A tyrosine in the loop just past an exposed strand marked one end of the binding site on the target, a VgrG/Pvc8 family contractile injection system protein from Pseudostreptobacillus hongkongensis, or possibly one domain of it. Nothing here was measured; every structure and outcome was predicted.

Target sequence: MLNKNIFVILNGLELKGLEILELEIRAKYNMRTNLLGIFEIESNEFKKLENNLCQKNVKFEIKNKEQNIFQGIIKEVICENLSDTRVVLRLEAIDSTYVLDEECKNRIYQDTNISYKTIVEDILKNRGINYHISKSFDKKIDKIFYQNETDWKFLVRISSYIGEPIFITTEGVILFGSDNIYNVESVKENVI

Starting minibinder, 64 residues: MSAELVLIYRGGKYFLELLVSAEDNGPPEVQERIEIDIEDNPEDLPEVVKKHLKQIEEVKEKNS

Co-folded model of the target and the binder:
């Protein structure tokens, strides 16, 4: 089966001669979005990407023309020779906002004049992450919030406190609150 | 209540599954599974995602 309009991209390099055998992208409320994929590629094309796969934080994207289907980084790749000319790649990737869940941080929010939205924006500023925040987050905080955990775990905890889920779209946009879907122009935001 | 969407490519076809569990850690049940064509109609993916998330919110409102 030909993958005419689906492009797989590693660190900006489009993979030619690649066939998708199986793919699973799972997006769950309050969880990281992950991808499991099985691909087949010609051995001479695999040799061109071998050095890229050995790098840290290899960016992994799946696109159809204007639509970003998945954006993230590779967590694991297992390569198997199928024949003299074909290589099978078994690949796991995680969404592009993974940096939020890497490092524990310490913060205190005790000014009851700020909103939950202010907290989210403070945490996400200058991180290069696209996000949309539901109006429910406009409420002012009603207690002191201590963070001694990763940013991701903290954001999930404060969202849950106000009764809202977090959803990471397959293209790596974070939606705070379930009603954001109708107000997001995801096609415009998922380019890049 | 918890929800998840799974985009699956298998057997030469793309499917989107909506799974819902009654409790946050409970076993998920597939509520809907549809075939989609992201090769020729890539715009169908975000529209089906919106539809499924809207369905989840409607179920949530009925139960509250």

The binder's first strand paired with the target's, with binder Ala3, Leu5, Leu7 and Tyr9 making backbone hydrogen bonds to target Tyr29, Ala27, Ile25 and Leu23. A binder loop and helix ran past target Asn64 and Gln67 toward Phe167, Ile181 and Tyr182. Each step began from the best design so far, and its substitutions were carried forward only where stated.

Step 1 made p.Leu7Asn in the binder's first strand, where leucine had rested against target Ile25. The model output was severely impaired binding. No reliable bound arrangement emerged. A polar amide was probably a poor replacement for a hydrocarbon side chain beside isoleucine, which offers it no side-chain hydrogen bond.

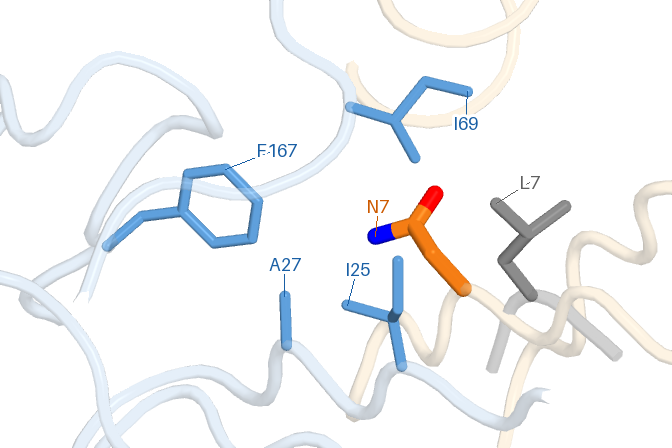
Binder p.Leu7Asn, with the old side chain gray, the new one orange, and target Ile25, Ala27, Ile69 and Phe167 blue. These views use one predicted model apiece and draw its polar contacts as dashes; the description keeps to bonds found in a majority of the models.

Step 2 made p.Ala3Trp, where alanine had both paired with and leaned on target Tyr29. The variant seemed in the model to bind less strongly than the best design so far. Tryptophan reached target Tyr29 and Phe167, but the backbone hydrogen bond disappeared, as did one between binder Glu39 and target Asn3. Accommodating the large ring may have pried the strand end loose.

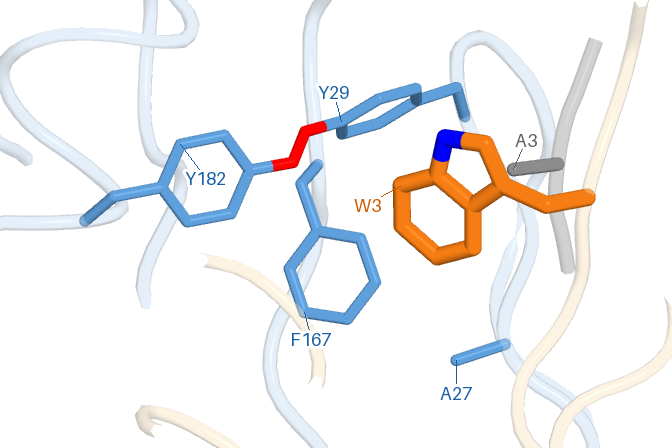
Binder p.Ala3Trp beside target Ala27, Tyr29, Phe167 and Tyr182.

Step 3 made p.Pro42Leu early in the binder helix, where proline had touched target Asn64 and Gln67. Introducing it was predicted to lower binding sharply. Leucine retained only Asn64, and binder Glu39 lost its hold on target Asn3 and Asn5. This suggested that the branched, nonpolar side chain disturbed the neighbouring loop.

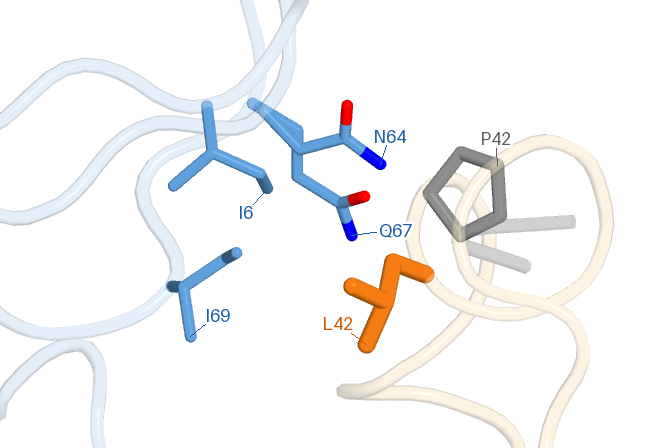
Binder p.Pro42Leu with target Ile6, Asn64, Gln67 and Ile69.

Step 4 combined p.Ser2Val, p.Glu39Asp, p.Leu53Asp and p.Ile56Val. Binder Glu39 had engaged target Asn3, Asn5, Ile6 and Asn64, and binder Leu53 had covered target Phe167 and Ile181; the other two had grazed target Tyr29. The predicted effect was much weaker binding. The complex could not be placed with confidence. A charge against the hydrophobic patch at binder position 53 was a plausible cause, though not an isolated one.

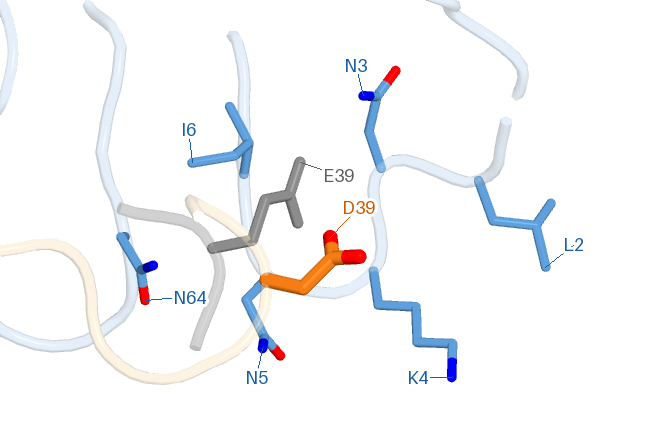
Binder p.Glu39Asp laid onto the earlier design's pose, near target Asn3, Asn5, Ile6 and Asn64.

Step 5 paired p.Leu5Phe with p.Leu7Trp, at strand positions that had bonded to the backbone of target Ala27 and Ile25. For this pair, computed binding got far worse. The model settled on no dependable pose. Two large rings on the same face of the strand may have crowded the interface, but their separate effects were unknown.

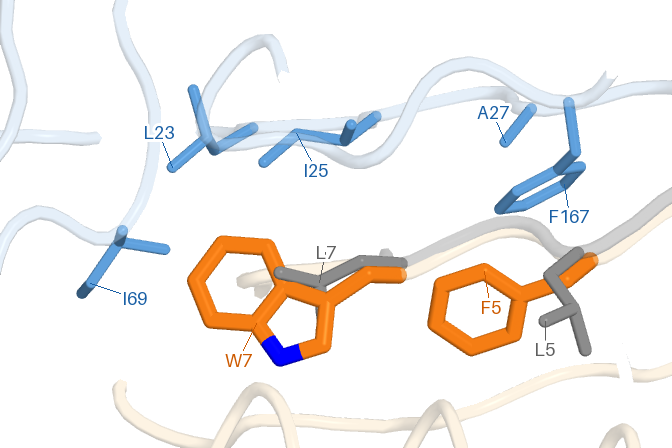
Binder p.Leu5Phe and p.Leu7Trp with target Ile25, Ala27, Ile69 and Phe167.

Step 6 combined p.Glu4Pro, p.Leu7Thr, p.Arg10Gln and p.Lys54Phe. In that order, the old residues had formed a salt bridge with target Arg26, contacted Ile25, brushed Glu22 and Glu24, and lain against Tyr182. The variant's predicted affinity decreased greatly relative to the best design so far. Its placement was too uncertain to assign contacts. Proline lacks a backbone NH and fits strands poorly, and threonine offers less hydrophobic surface than leucine, so either could have contributed.

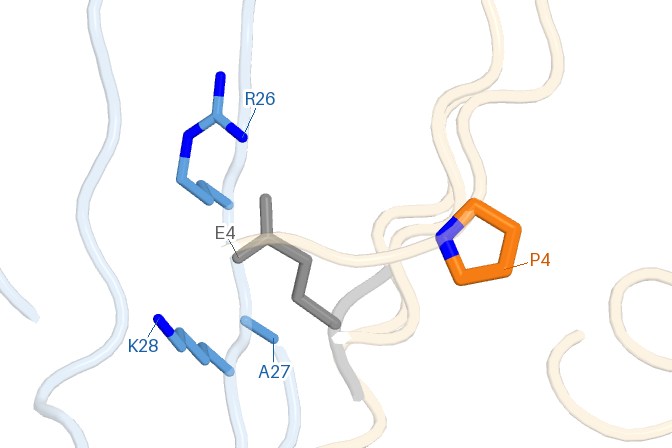
Binder p.Glu4Pro laid onto the earlier design's pose, beside target Arg26, Ala27 and Lys28.

Step 7 made p.His52Phe at a helix position with no lasting target contact. The model returned improved binding, and the substitution was kept. Phenylalanine made no lasting contact either. Binder Leu53 exchanged target Phe167 for Tyr182, and binder Leu45 left target Ile69. These contacts did not explain the gain; better packing within the binder was one possibility.

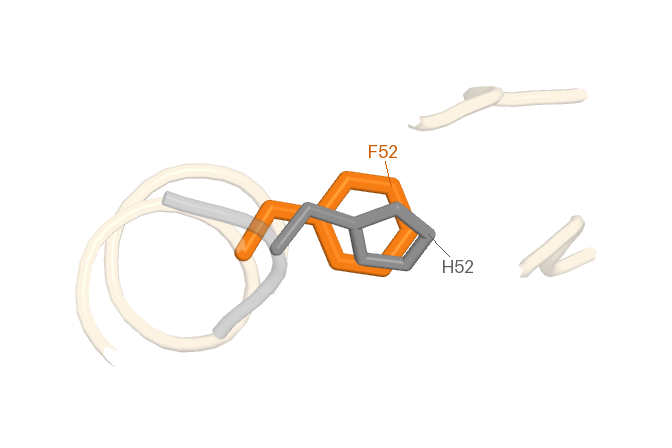
Binder p.His52Phe, with no target residue near enough to draw.

Step 8 combined p.Ala3Ile, p.Glu4Gly, p.Pro42Asn and p.Pro46Leu. The alanine had paired with target Tyr29, the glutamate had bridged to Arg26, and both prolines had met Gln67, the second only lightly. This variant appeared in the model to bind far less strongly. Isoleucine preserved the pairing and leucine reached target Lys188, but glycine lost the salt bridge and asparagine held no stable contact. Those losses, with glycine's flexibility in a strand, probably outweighed the new contact.

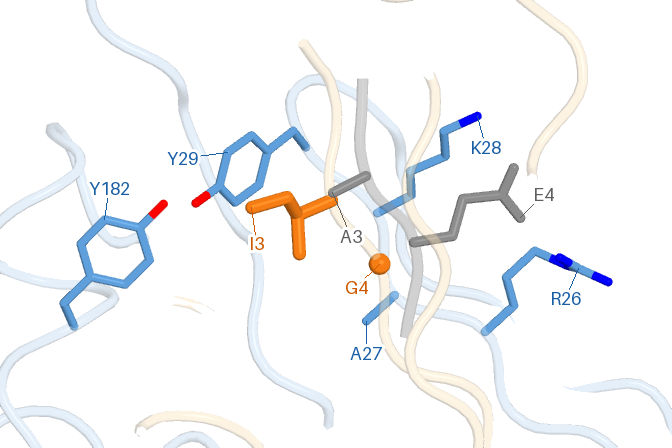
Binder p.Ala3Ile and p.Glu4Gly near target Arg26, Lys28 and Tyr29.

Step 9 combined p.Arg10Lys, p.Asp24Glu, p.Leu53Val and p.Ile56Met. The first two positions had scarcely met the target, whereas the leucine had contacted target Ile181 and Tyr182, and the isoleucine Tyr29. Introducing the set was expected to lower binding. Methionine added target Phe167, but valine only skimmed target Ser178, which lost its hydrogen bonds to binder Glu57 and Lys60. Valine may have been too short to anchor the helix.

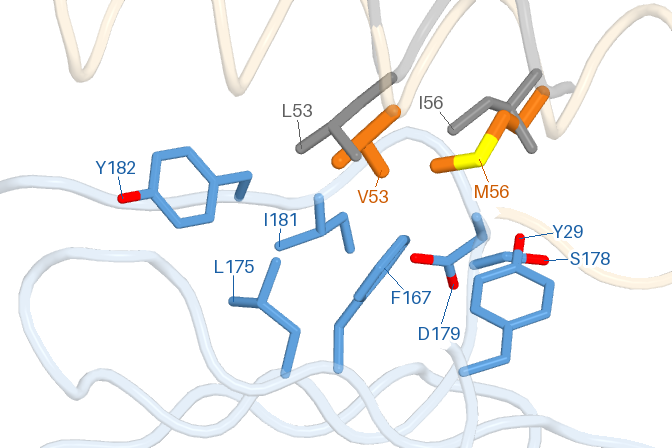
Binder p.Leu53Val and p.Ile56Met with target Tyr29, Phe167, Ser178, Ile181 and Tyr182.

Step 10 combined p.Tyr9Lys, p.Tyr14Trp, p.Asp40Asn and p.Leu53Phe. Binder Tyr9 had covered target Ile20, Leu21 and Leu23, while binder Tyr14, on the second strand, had made only glancing contact. The aspartate had hydrogen-bonded to target Asn5, and the leucine had met target Ile181 and Tyr182. The likely effect, as computed, was stronger binding, and all four were kept. Phenylalanine spanned target Phe167, Ile181, Tyr182 and Val187, and tryptophan settled on Leu23. Lysine retained the backbone pairing and target Ile20, while asparagine let go of Asn5. Fuller hydrophobic coverage plausibly helped, although no single substitution could be credited.

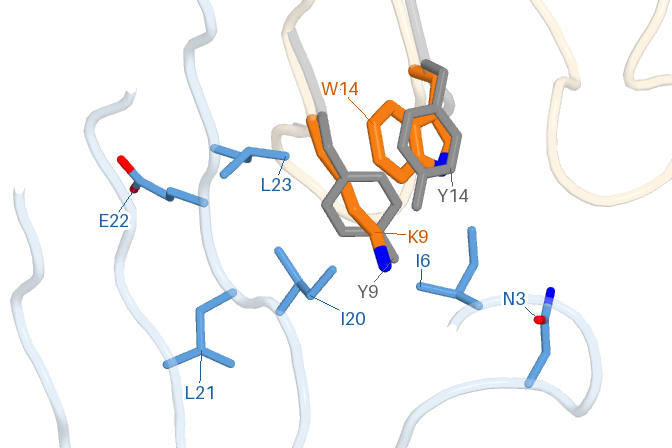
Binder p.Tyr9Lys and p.Tyr14Trp near target Ile6, Ile20, Leu21 and Leu23.

Step 11 combined p.Glu4Met, p.Pro42Leu, p.Leu45Gln and p.Ile56Val. The old residues had respectively bridged to target Arg26, bonded to Gln67, rested on Ile192 and grazed Tyr29. Here, modelled binding got much worse. Methionine lay against target Arg26 and Lys28 without a salt bridge, and the other three made no persistent contact. The binder shifted, and its Phe53 left target Tyr182. Loosening strand and helix together may have been responsible.

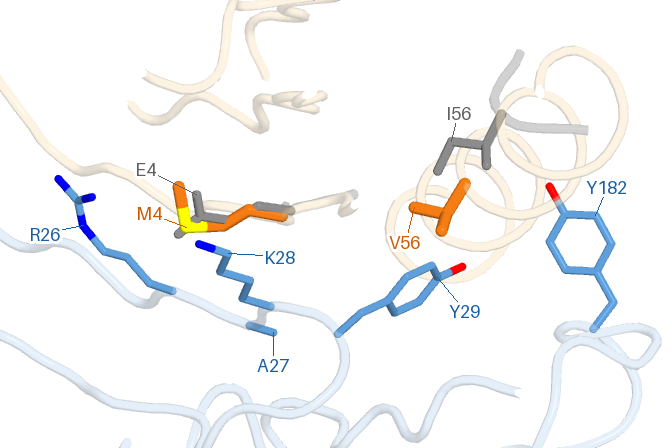
Binder p.Glu4Met and p.Ile56Val with target Arg26, Lys28, Tyr29 and Tyr182.

Step 12 combined p.Ala3Asn, p.Ile8Asp, p.Pro42Gly and p.Phe53Gln. The alanine had paired with target Tyr29, the isoleucine had brushed Leu23 and Glu24, the proline had bonded to Gln67, and the phenylalanine had covered the Phe167 patch. Predicted affinity for this variant fell far below that of the best design so far. The Tyr29 pairing vanished, glutamine hardly reached target Tyr182, and glycine bonded to target Lys65 instead. Aspartate sat against target Glu24, a like charge. Lost burial, lost pairing and repulsion could all have mattered.

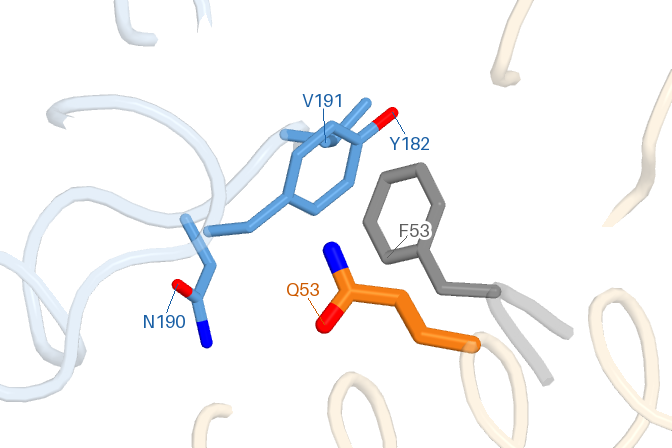
Binder p.Phe53Gln, with the old binder laid onto the new pose, near target Tyr182, Asn190 and Val191.

Step 13 paired p.Ser2Asn with p.Val6Thr in the first strand. Serine had lightly touched target Lys28 and Tyr29, and valine had leaned on Arg26. The model indicated improved binding, and both were kept. Asparagine stayed peripheral, while threonine contacted target Glu24 as well as Arg26. Binder Met1 gained target Tyr29, and binder Phe52 gained target Phe167. Threonine's strand-favoring shape and hydroxyl may have suited this charged face, but it was not tested alone.

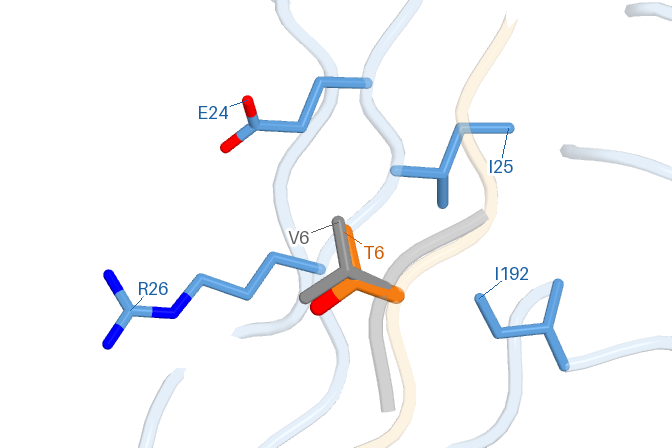
Binder p.Val6Thr beside target Glu24, Ile25, Arg26 and Ile192.

Step 14 made p.Glu39Gln in the binder loop, where glutamate had touched target Ile6 and made a backbone hydrogen bond to Asn5. The modelled variant seemed to bind about as strongly as the best design so far and was not kept. Glutamine retained only the Ile6 contact, suggesting that neither the charge nor that bond was essential in this design.

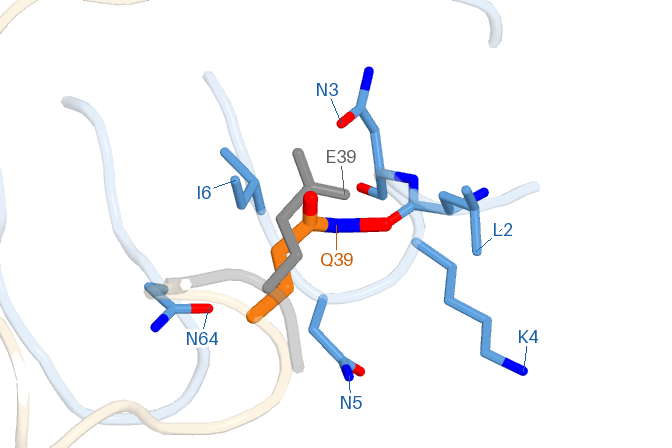
Binder p.Glu39Gln with target Asn3, Asn5, Ile6 and Asn64.

Step 15 made p.Leu7Phe, where leucine had lain against target Ile25 and Ile192. Introducing it was predicted to leave binding intact, and leucine stayed. Phenylalanine preserved the pairing and contact with target Ile25 while trading Ile192 for Ile69. The position apparently accepted either hydrophobic side chain, in contrast to the earlier asparagine.

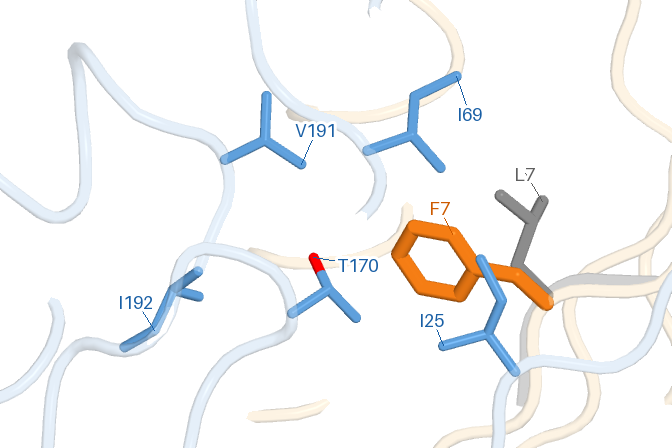
Binder p.Leu7Phe among target Ile25, Ile69 and Ile192.

Step 16 combined p.Leu5Val, p.Ile8Leu, p.Ile38Tyr and p.Pro46Gln. Binder Leu5 had paired with target Ala27 and touched Ile192, binder Ile38 had bonded to target Asn64, and the others had made marginal contact. The expected effect was neither stronger nor weaker binding, so the set was dropped. Valine added target Phe167, leucine met Glu24, tyrosine reached Gln67 and Ile69, and glutamine bonded to the Lys188 backbone. Binder Glu39 lost target Asn5 and binder Phe52 lost target Phe167, so gains and losses may have cancelled.

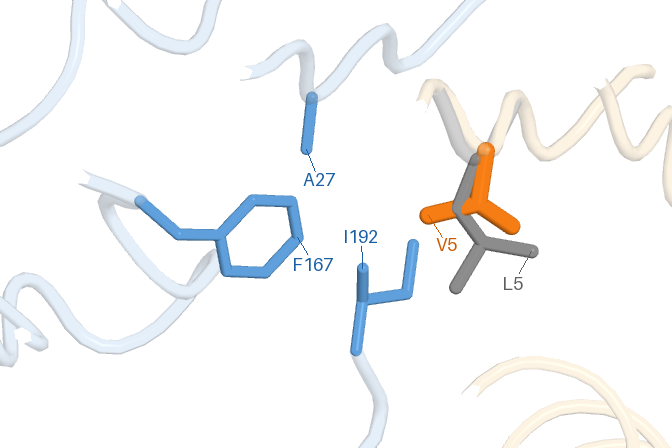
Binder p.Leu5Val with target Ala27, Phe167 and Ile192.

Step 17 made p.Pro42Gln, where proline had formed a backbone hydrogen bond to target Gln67. In this case, predicted binding stayed about where it was, and proline remained. Glutamine kept that bond, added one to the backbone of target Asn64 and touched Lys65. The proline ring thus seemed dispensable, perhaps because a long polar side chain could engage this polar stretch.

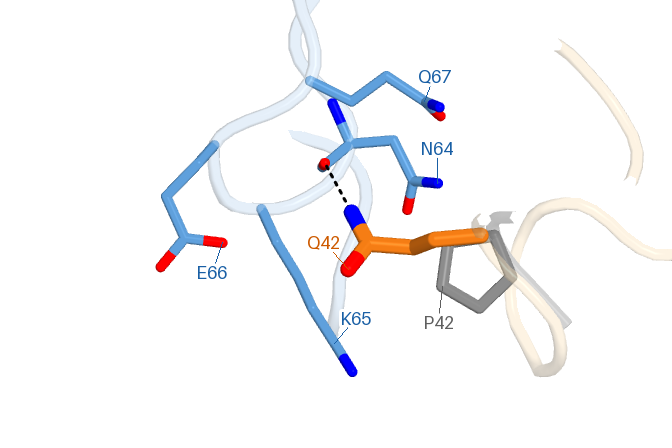
Binder p.Pro42Gln beside target Asn64, Lys65, Glu66 and Gln67.

The best design overall came from step 13 and carried p.Ser2Asn, p.Val6Thr, p.Tyr9Lys, p.Tyr14Trp, p.Asp40Asn, p.His52Phe and p.Leu53Phe. Its predicted binding was far better than the starting design's, and its interface was modelled with confidence.

Final sequence: MNAELTLIKRGGKWFLELLVSAEDNGPPEVQERIEIDIENNPEDLPEVVKKFFKQIEEVKEKNS

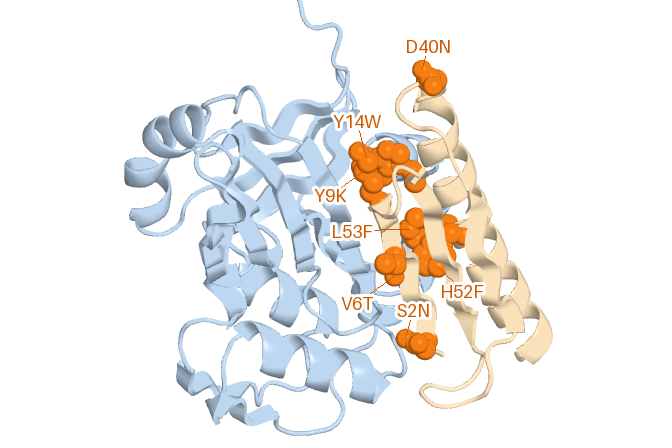
The whole final complex, with the target pale blue, the binder pale orange and side chains that differ from the start as orange spheres.

The predictions favored a binder strand paired through positions 3, 5, 7 and 9 with the target from Tyr29 back to Leu23. Binder position 3 did well with a small alanine, position 5 with an aliphatic side chain, and position 7 with leucine or phenylalanine. On the strand's other face, binder Glu4, Thr6 and Arg10 complemented target Arg26 and Glu24, while binder Trp14 covered target Leu23 from the second strand. In the helix, the favored design placed Phe53 on target Phe167, Ile181 and Val187, beside binder Phe52, the only substitution to improve predicted binding when tested alone. Proline or glutamine served at binder position 42.

The predictions disfavored asparagine at binder position 7, tryptophan at 3 and leucine at 42. With less certainty, because the substitutions came in groups, they also argued against short or polar side chains at 53, removal of the Glu4 salt bridge, and large rings at 5 and 7 together.